# Mutating a nanobody against a Variovorax PhoU domain-containing protein

The target was a PhoU domain-containing protein from Variovorax.

Target sequence, possibly a single domain: MTLKRLHQLLRVASHLLDQAADDAHKTRLQPLSDNIERIGRALIEVMEVQRQIHLVQPELRLRSLAAPPRERDAILLFARCMAEAIELEERGETLAAIATYEWFMGNSRSLARRAIAKAQIRRLSSASEPTR

Starting nanobody: EVQLVESGGGLVQPGGSLRLSCAASGRTSSTVFMGWYRQAPGKGRELVAGILVTLGLTGYADSVKGRFTISRDNAKNTLYLQMNSLRPEDTAVYYCAFISRGQRPPAGGKGDYWGQGTLVTVSS

Computed backbone of the complex, before any changes:
């Protein structure tokens, strides 16, 4: 059984996806915003599988932090902010969810993760939710 | 509902310090985000420092890390921004924001949670 190996592979994939977003930005691969968003969505899916592994083997959460401290902190920050913003949106707290994404954009160096947050801000800002 | 009054701005020399205050009045018991934003002439508003109250996380824009410190006094419903080692590029109008549960954005904007702002000018 090699959940440890799967987890390590997903950690590497997350790093490569971050790097890919940077390279797409540097090469101006058009359509730029869309391509960065696509890479960001792939990162979210990879992180979701990592979360599933942590539910089964919580000790691997600490082992996944074997990456440089900066990268481990960045991954944890993203996961916590996304979870908080999603929970806020589910409760109808749209303005607070937007503020959480705005906070995250100012506190992340990842182009892909920032693009994800920016897309959520646009979606939430343009939506007019009827309250009944 | 919540009234916000920013103060503490002024003219300072590069390298100087200022402490901004944001006094909140009205109902603040359900606040989930507190922060300072700034807007320089001809530029968009940007987050400078913020507190995600639910998560207990404090964060700063890269341009101010190590120089600015956000803090709050819950007893006085006041948010502070200590600004040290000020630079000419910090010149801007500074706004505070308190975002509470159930707060609705007004038509056409991010919401009506801004005060009038306080001007900080760093000149050499």
């Amino acid at each position: 059984m090699t959940l440890k190996r799967l987890h390590q592979l997903l950690r590497v994939a997350s790093h490569l996806l971050d790097q890919a977003a940077d390279d797409a930005h540097k090469t101006r691969l058009q359509p730029l915003s869309d391509n960065i968003e696509r890479i960001g969505r792939a990162l979210i899916e990879v992180m979701e599988v990592q979360r599933q592994i942590h539910l089964v083997q919580p000790e691997l959460r600490l082992r996944s932090l074997a990456a440089p401290p900066r990268e481990r902190d960045a991954i944890l920050l993203f996961a916590r902010c996304m979870a908080e913003a999603i929970e806020l949106e589910e409760r109808g707290e749209t303005l607070a969810a937007i503020a959480t994404y705005e906070w995250f954009m100012g506190n992340s160096r990842s182009l892909a993760r920032r693009a994800i947050a920016k897309a959520q801000i646009r979606r939430l800002s343009s939506a007019s939710e009827p309250t009944r | 509902e919540v009234q916000l009054v920013e103060s503490g701005g002024g003219l300072v020399q590069p390298g100087g310090s200022l402490r901004l205050s944001c006094a909140a009045s009205g109902r603040t018991s359900s606040t989930v985000f507190m922060g300072w934003y700034r807007q320089a002439p001809g530029k968009g508003r940007e987050l400078v420092a913020g507190i995600l109250v639910t998560l207990g996380l404090t964060g700063y824009a890269d341009s101010v890390k190590g120089r600015f410190t956000i803090s709050r006094d819950n007893a006085k419903n006041t948010l502070y921004l200590q600004m040290n080692s000020l630079r000419p590029e910090d010149t801007a109008v500074y706004y505070c924001a308190f975002i509470s549960r159930g707060q609705r954005p007004p038509a056409g904007g991010k919401g009506d949670y801004w005060g009038q702002g306080t001007l900080v000018t760093v000149s050499s």

All structures and binding outcomes here were predicted from models of the interface, and none was measured.

## Trial 1: F33→Y and K110→D

The nanobody mutations F33→Y in CDR1 and K110→D in CDR3 (numbered sequentially along the chain) were strongly disfavored by the calculation. F33 had rested against the target's A99 and W103, while K110 had no stable contact. An added hydroxyl may suit that nonpolar patch poorly, but the variant could not be placed reliably and neither mutation was tested alone. The starting design remained the reference.

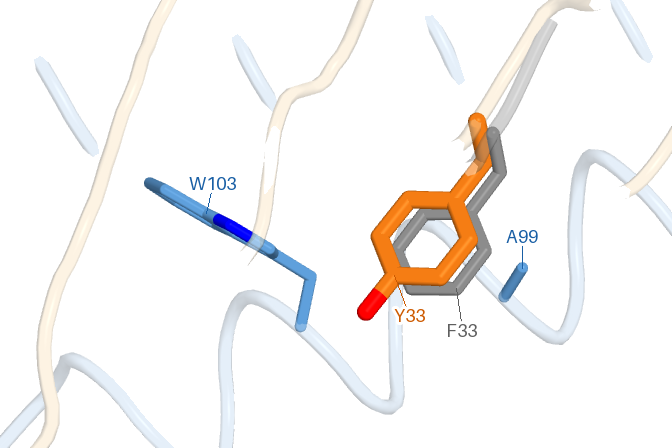
F33→Y beside target A99 and W103, with the old side chain gray, the new one orange and target residues blue. Here and below, any dashes link polar atoms that lie close in one sampled model; some don't hold up in repeat predictions, and the text doesn't count them.

## Trial 2: S100→L and K110→D

Pairing S100→L with K110→D in CDR3 reduced predicted binding, so the reference stayed. Neither original residue had touched the target consistently, and the variant's placement was uncertain, so the contacts did not explain the drop.

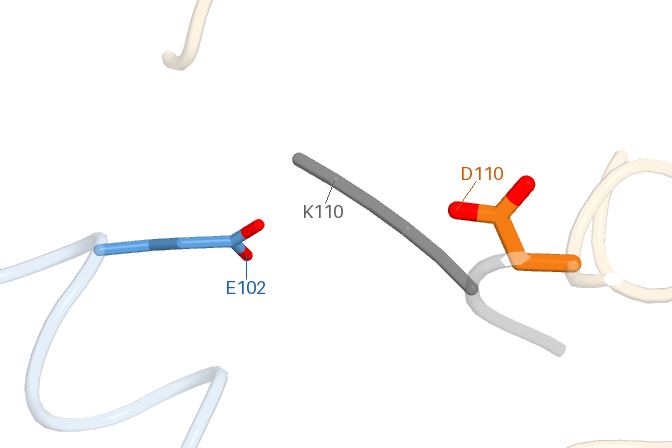
K110→D with target E102, the variant overlaid on the reference pose.

## Trial 3: K110→D, G111→D and D112→L

With K110→D, G111→D and D112→L together, the design ranked far higher and became the reference. This stretch of CDR3 had made no steady contact. Now D110 lay against the target's E93 and L95 and hydrogen-bonded to the backbone of L95 and A96, while the binder's D111 and L112 only grazed L95.

Aspartate is well suited to accepting hydrogen bonds from exposed backbone amides near the start of a helix. That may have outweighed the nearby negative charge of target E93 and the loss of packing by binder F33 against target W103 and binder Y113 against target L95. However, K110→D had also appeared in both lower-ranked variants, so any benefit apparently depended on the accompanying mutations.

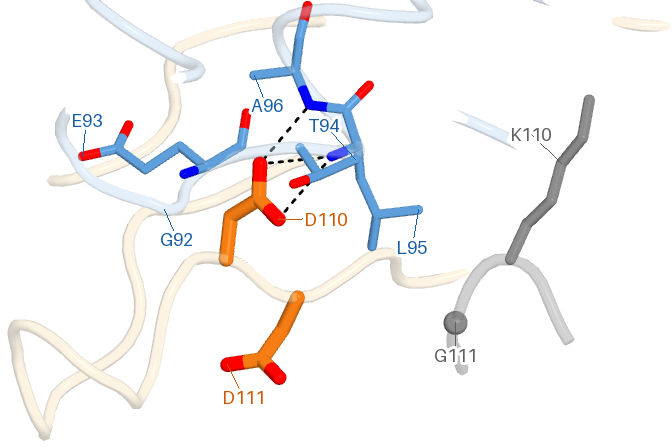
K110→D and G111→D beside target G92 through A96, with the old binder overlaid on the new pose.

## Trial 4: V32→I and G102→K

The predicted effect of V32→I in CDR1 and G102→K in CDR3 was positive, and both were carried into the reference. V32 had only brushed the target's A96, whereas isoleucine, one carbon larger, packed against it. Binder position 102 had no lasting contact before or after, and D110 no longer sat close to the like charge of target E93. Snugger packing and less repulsion were plausible causes, though neither mutation was isolated.

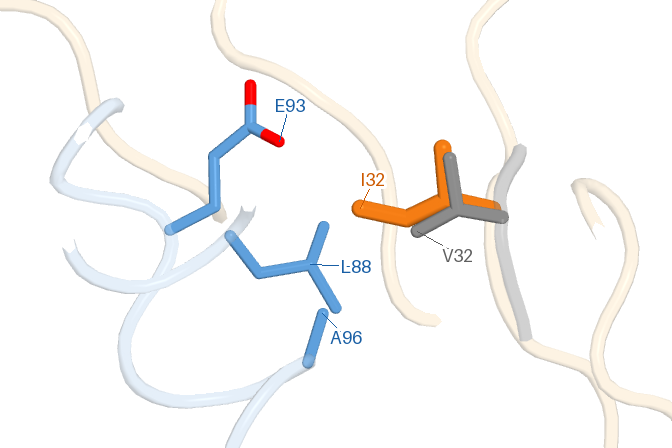
V32→I among target L88, E93 and A96.

## Trial 5: L52→A, L55→Y and D110→G

Predicted binding fell sharply with L52→A, L55→Y and D110→G, and no dependable pose emerged. In the reference's CDR2, L52 lay against target T100 and W103, while L55 met target E84 and made a backbone hydrogen bond to R80. Alanine would give up much of L52's nonpolar surface, and glycine would remove D110's hydrogen-bonding side chain. Either loss could have mattered.

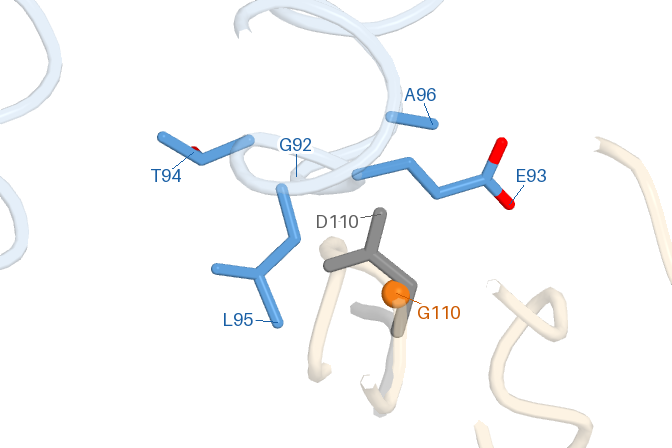
D110→G near target E93, L95 and A96, overlaid on the reference pose.

## Trial 6: G50→V and G59→Y

The CDR2 pair G50→V and G59→Y ranked far below the reference. G50's backbone had hydrogen-bonded to the target's W103, and G59 had lightly touched W103 and N107. Glycine lets a backbone approach a helix closely, so added side chains may have caused crowding, although the modelled complex was too uncertain to show this.

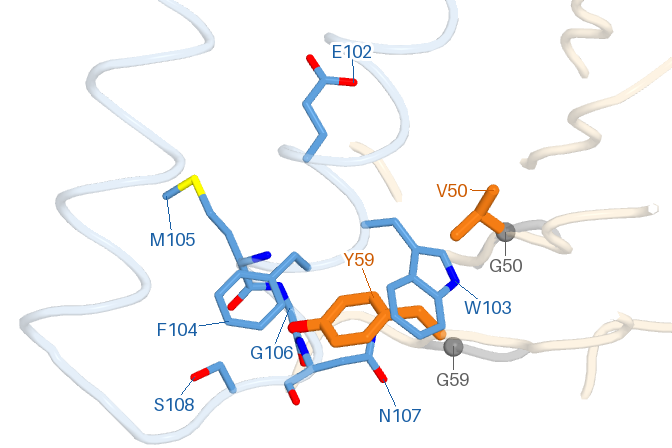
G59→Y and G50→V along target E102 through S108, overlaid on the reference pose.

## Trial 7: I32→G, L55→N and D110→I

The calculation heavily disfavored I32→G, L55→N and D110→I, giving no trustworthy placement. Glycine would lose I32's packing against target A96, and asparagine would offer less nonpolar surface to target E84. An isoleucine side chain also cannot reproduce D110's hydrogen bonds, so several contacts may have weakened at once.

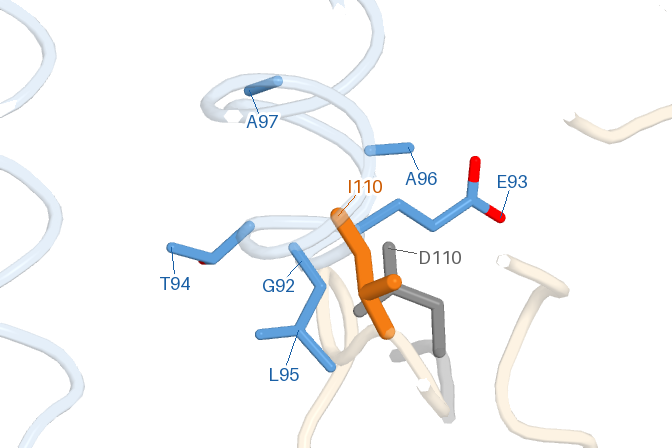
D110→I beside target G92 through A97, overlaid on the reference pose.

## Trial 8: G50→W and D110→V

Combining G50→W with D110→V had a large negative predicted effect. The new contacts could not be established, but both positions had supplied hydrogen bonds in the reference. Tryptophan may have been too bulky beside the target's W103, and valine had no polar side chain for the backbone of target L95 and A96.

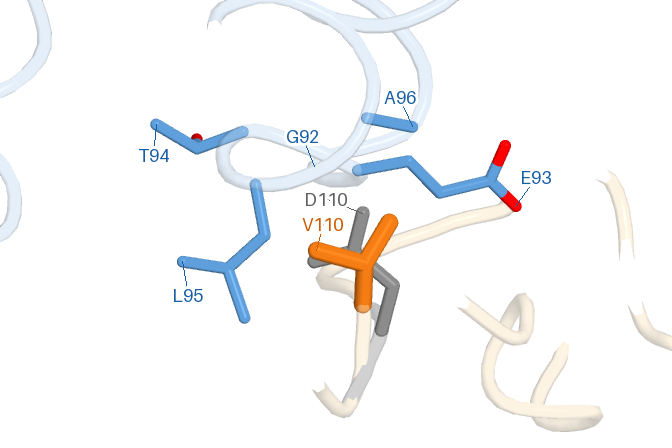
D110→V near target E93, L95 and A96, overlaid on the reference pose.

## Trial 9: G59→L and G109→L

G59→L and G109→L greatly reduced predicted binding and left the pose unresolved. Both glycines had made only glancing contacts, G59 with target W103 and N107, and G109 with target R91, G92 and E93. Such light contacts did not explain the loss, though glycine's small size or backbone freedom might have been important.

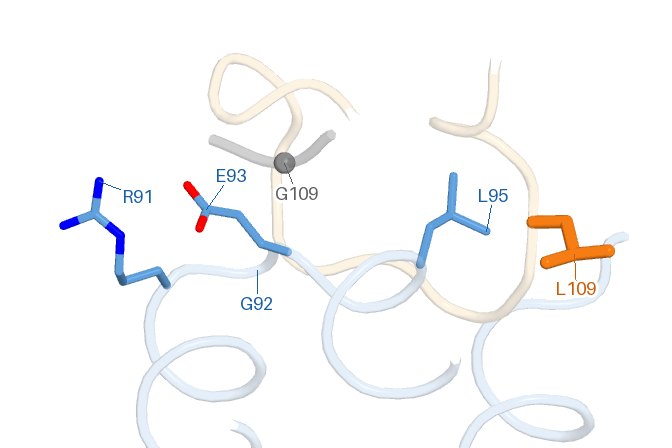
G109→L near target R91, G92, E93 and L95, overlaid on the reference pose.

## Trial 10: I32→E, L55→M and L112→R

The variant carrying I32→E, L55→M and L112→R ranked much lower than the reference. Where I32 had packed against target A96, E32 put a negative charge near target E93. M55 lay against target R80, C81 and E84 but lacked the backbone hydrogen bond to R80, and R112 made fuller contact with target L95.

Elsewhere, the binder's R101 lost its salt bridge to target E93, along with its unfavorable closeness to target R91. Repulsion at E93 and the missing polar bonds probably outweighed the added packing.

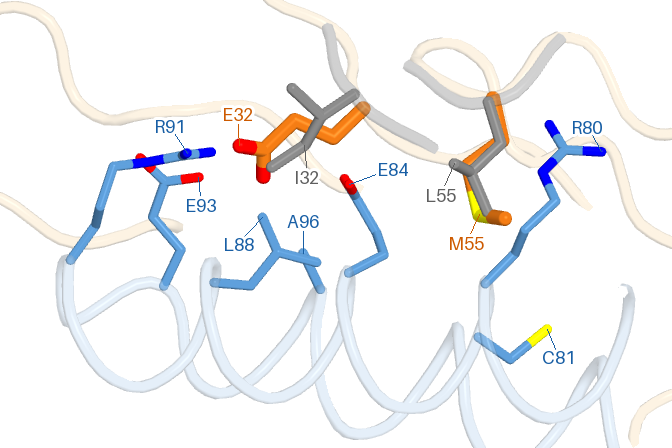
L55→M and I32→E with target R80, C81, E84, E93 and A96.

## Trial 11: I32→L, L52→F and L55→R

For I32→L, L52→F and L55→R, the predicted effect was strongly negative, with no reliable view of the complex. The first two mutations stayed hydrophobic but changed the shapes presented to target A96, T100 and W103. The third introduced a positive charge near both R80 and E84 of the target. Poor fit was one possible cause, and repulsion from R80 another.

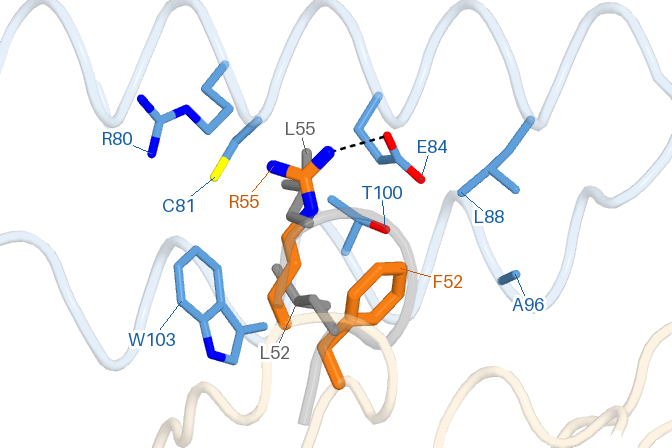
L52→F and L55→R with target R80, E84, T100 and W103.

## Trial 12: I51→P and G108→K

I51→P with G108→K was disfavored by a wide margin, and the variant's position was unclear. I51 had only skimmed target W103, as G108 had target R91. Proline might have distorted the backbone next to the binder's hydrogen-bonding G50, while lysine might have been repelled by R91.

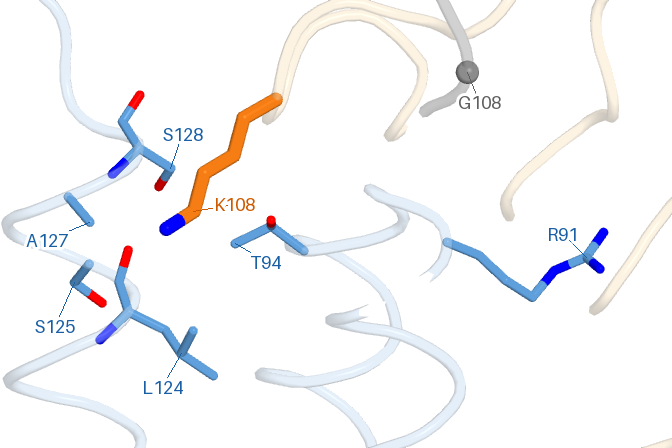
G108→K near target R91, T94 and L124, overlaid on the reference pose.

## Trial 13: L57→F, G109→V and D111→N

Introducing L57→F, G109→V and D111→N cut predicted binding steeply. L57 had leaned on target W103, whereas G109 and D111 had scarcely reached the target. A rigid aromatic ring may have fitted W103 less well, or CDR3 may have changed shape. Without a credible pose, the cause stayed open.

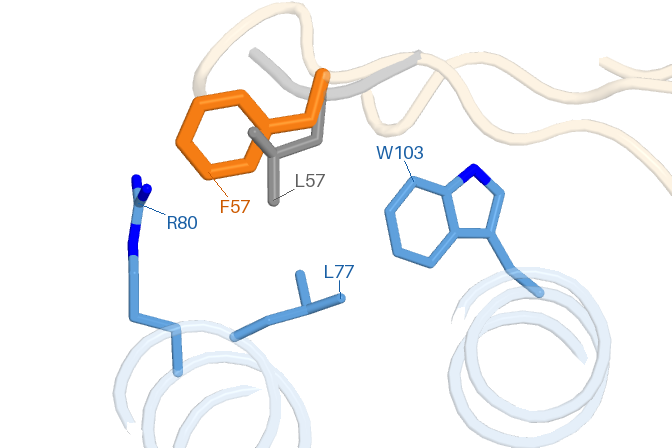
L57→F among target L77, R80 and W103, overlaid on the reference pose.

## Trial 14: G50→Q, L52→I and D111→G

Together, G50→Q, L52→I and D111→G ranked far lower and yielded no convincing complex. G50 and L52 had both engaged target W103, while D111 had been marginal at target L95. Like valine and tryptophan before it, glutamine may have lacked room at position 50, and isoleucine's different branching could have disturbed the neighboring packing.

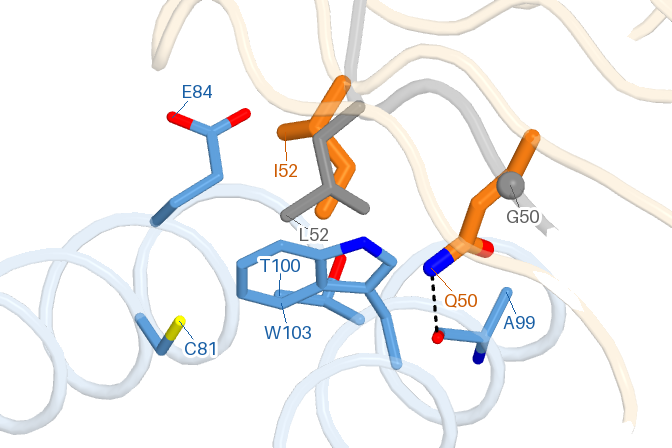
L52→I and G50→Q near target A99, T100 and W103.

## Trial 15: T54→H, G59→M and G108→Y

The calculation strongly disfavored T54→H, G59→M and G108→Y, leaving the reference in place. T54 had sat against target E84, and both glycines had been at the fringe of the interface. Every replacement was larger, which suggested crowding, but the variant could not be positioned well enough to tell.

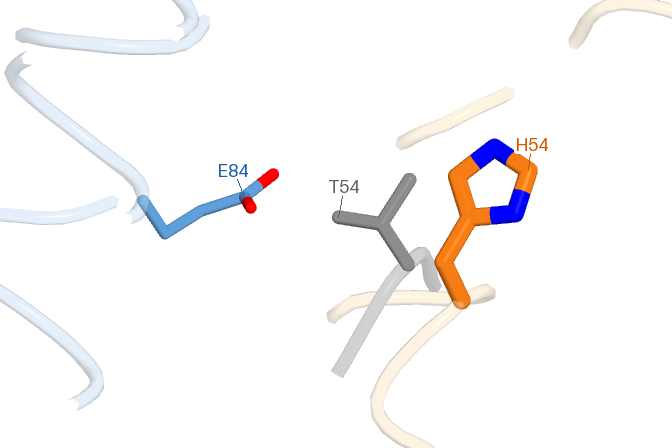
T54→H beside target E84, overlaid on the reference pose.

## The final design

The best design came from trial 4 and carried V32→I, G102→K, K110→D, G111→D and D112→L. It ranked far above the start, with a moderately confident predicted interface.

Final nanobody: EVQLVESGGGLVQPGGSLRLSCAASGRTSSTIFMGWYRQAPGKGRELVAGILVTLGLTGYADSVKGRFTISRDNAKNTLYLQMNSLRPEDTAVYYCAFISRKQRPPAGGDDLYWGQGTLVTVSS

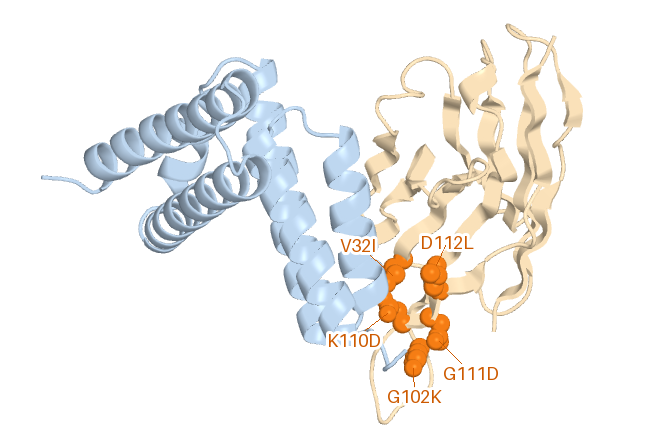
The whole final complex, with the target pale blue, the binder pale orange and side chains that differ from the start as orange spheres.

## What this target wants from a binder

The predictions favored close nonpolar packing along the target helix from L95 to W103. Binder I32 and I99 covered the L95–A96 end, F33 met target A99, and binder L47, L52 and L57 surrounded target W103. Binder T54 and L55 extended the packing to target E84.

They also favored polar anchors, notably a binder aspartate at 110, accompanied by D111 and L112, bonding to the backbone of target L95 and A96. Binder R101 and D62 formed salt bridges with target E93 and R114, respectively. Hydrogen bonds joined binder Y37 to target E102, binder K65 to the backbone of target G106, and the backbones of binder G50 and L55 to target W103 and R80.

The predictions disfavored variants that replaced the binder's D110, enlarged its glycines at 50, 59, 108 or 109, swapped its CDR2 leucines, or put a negative charge at 32. Because mutations always came in groups, these patterns are tentative for any single position. Overall, the favored binder kept its leucines and small glycines against the target's helices and offered a hydrogen-bond acceptor to the exposed backbone at L95 and A96.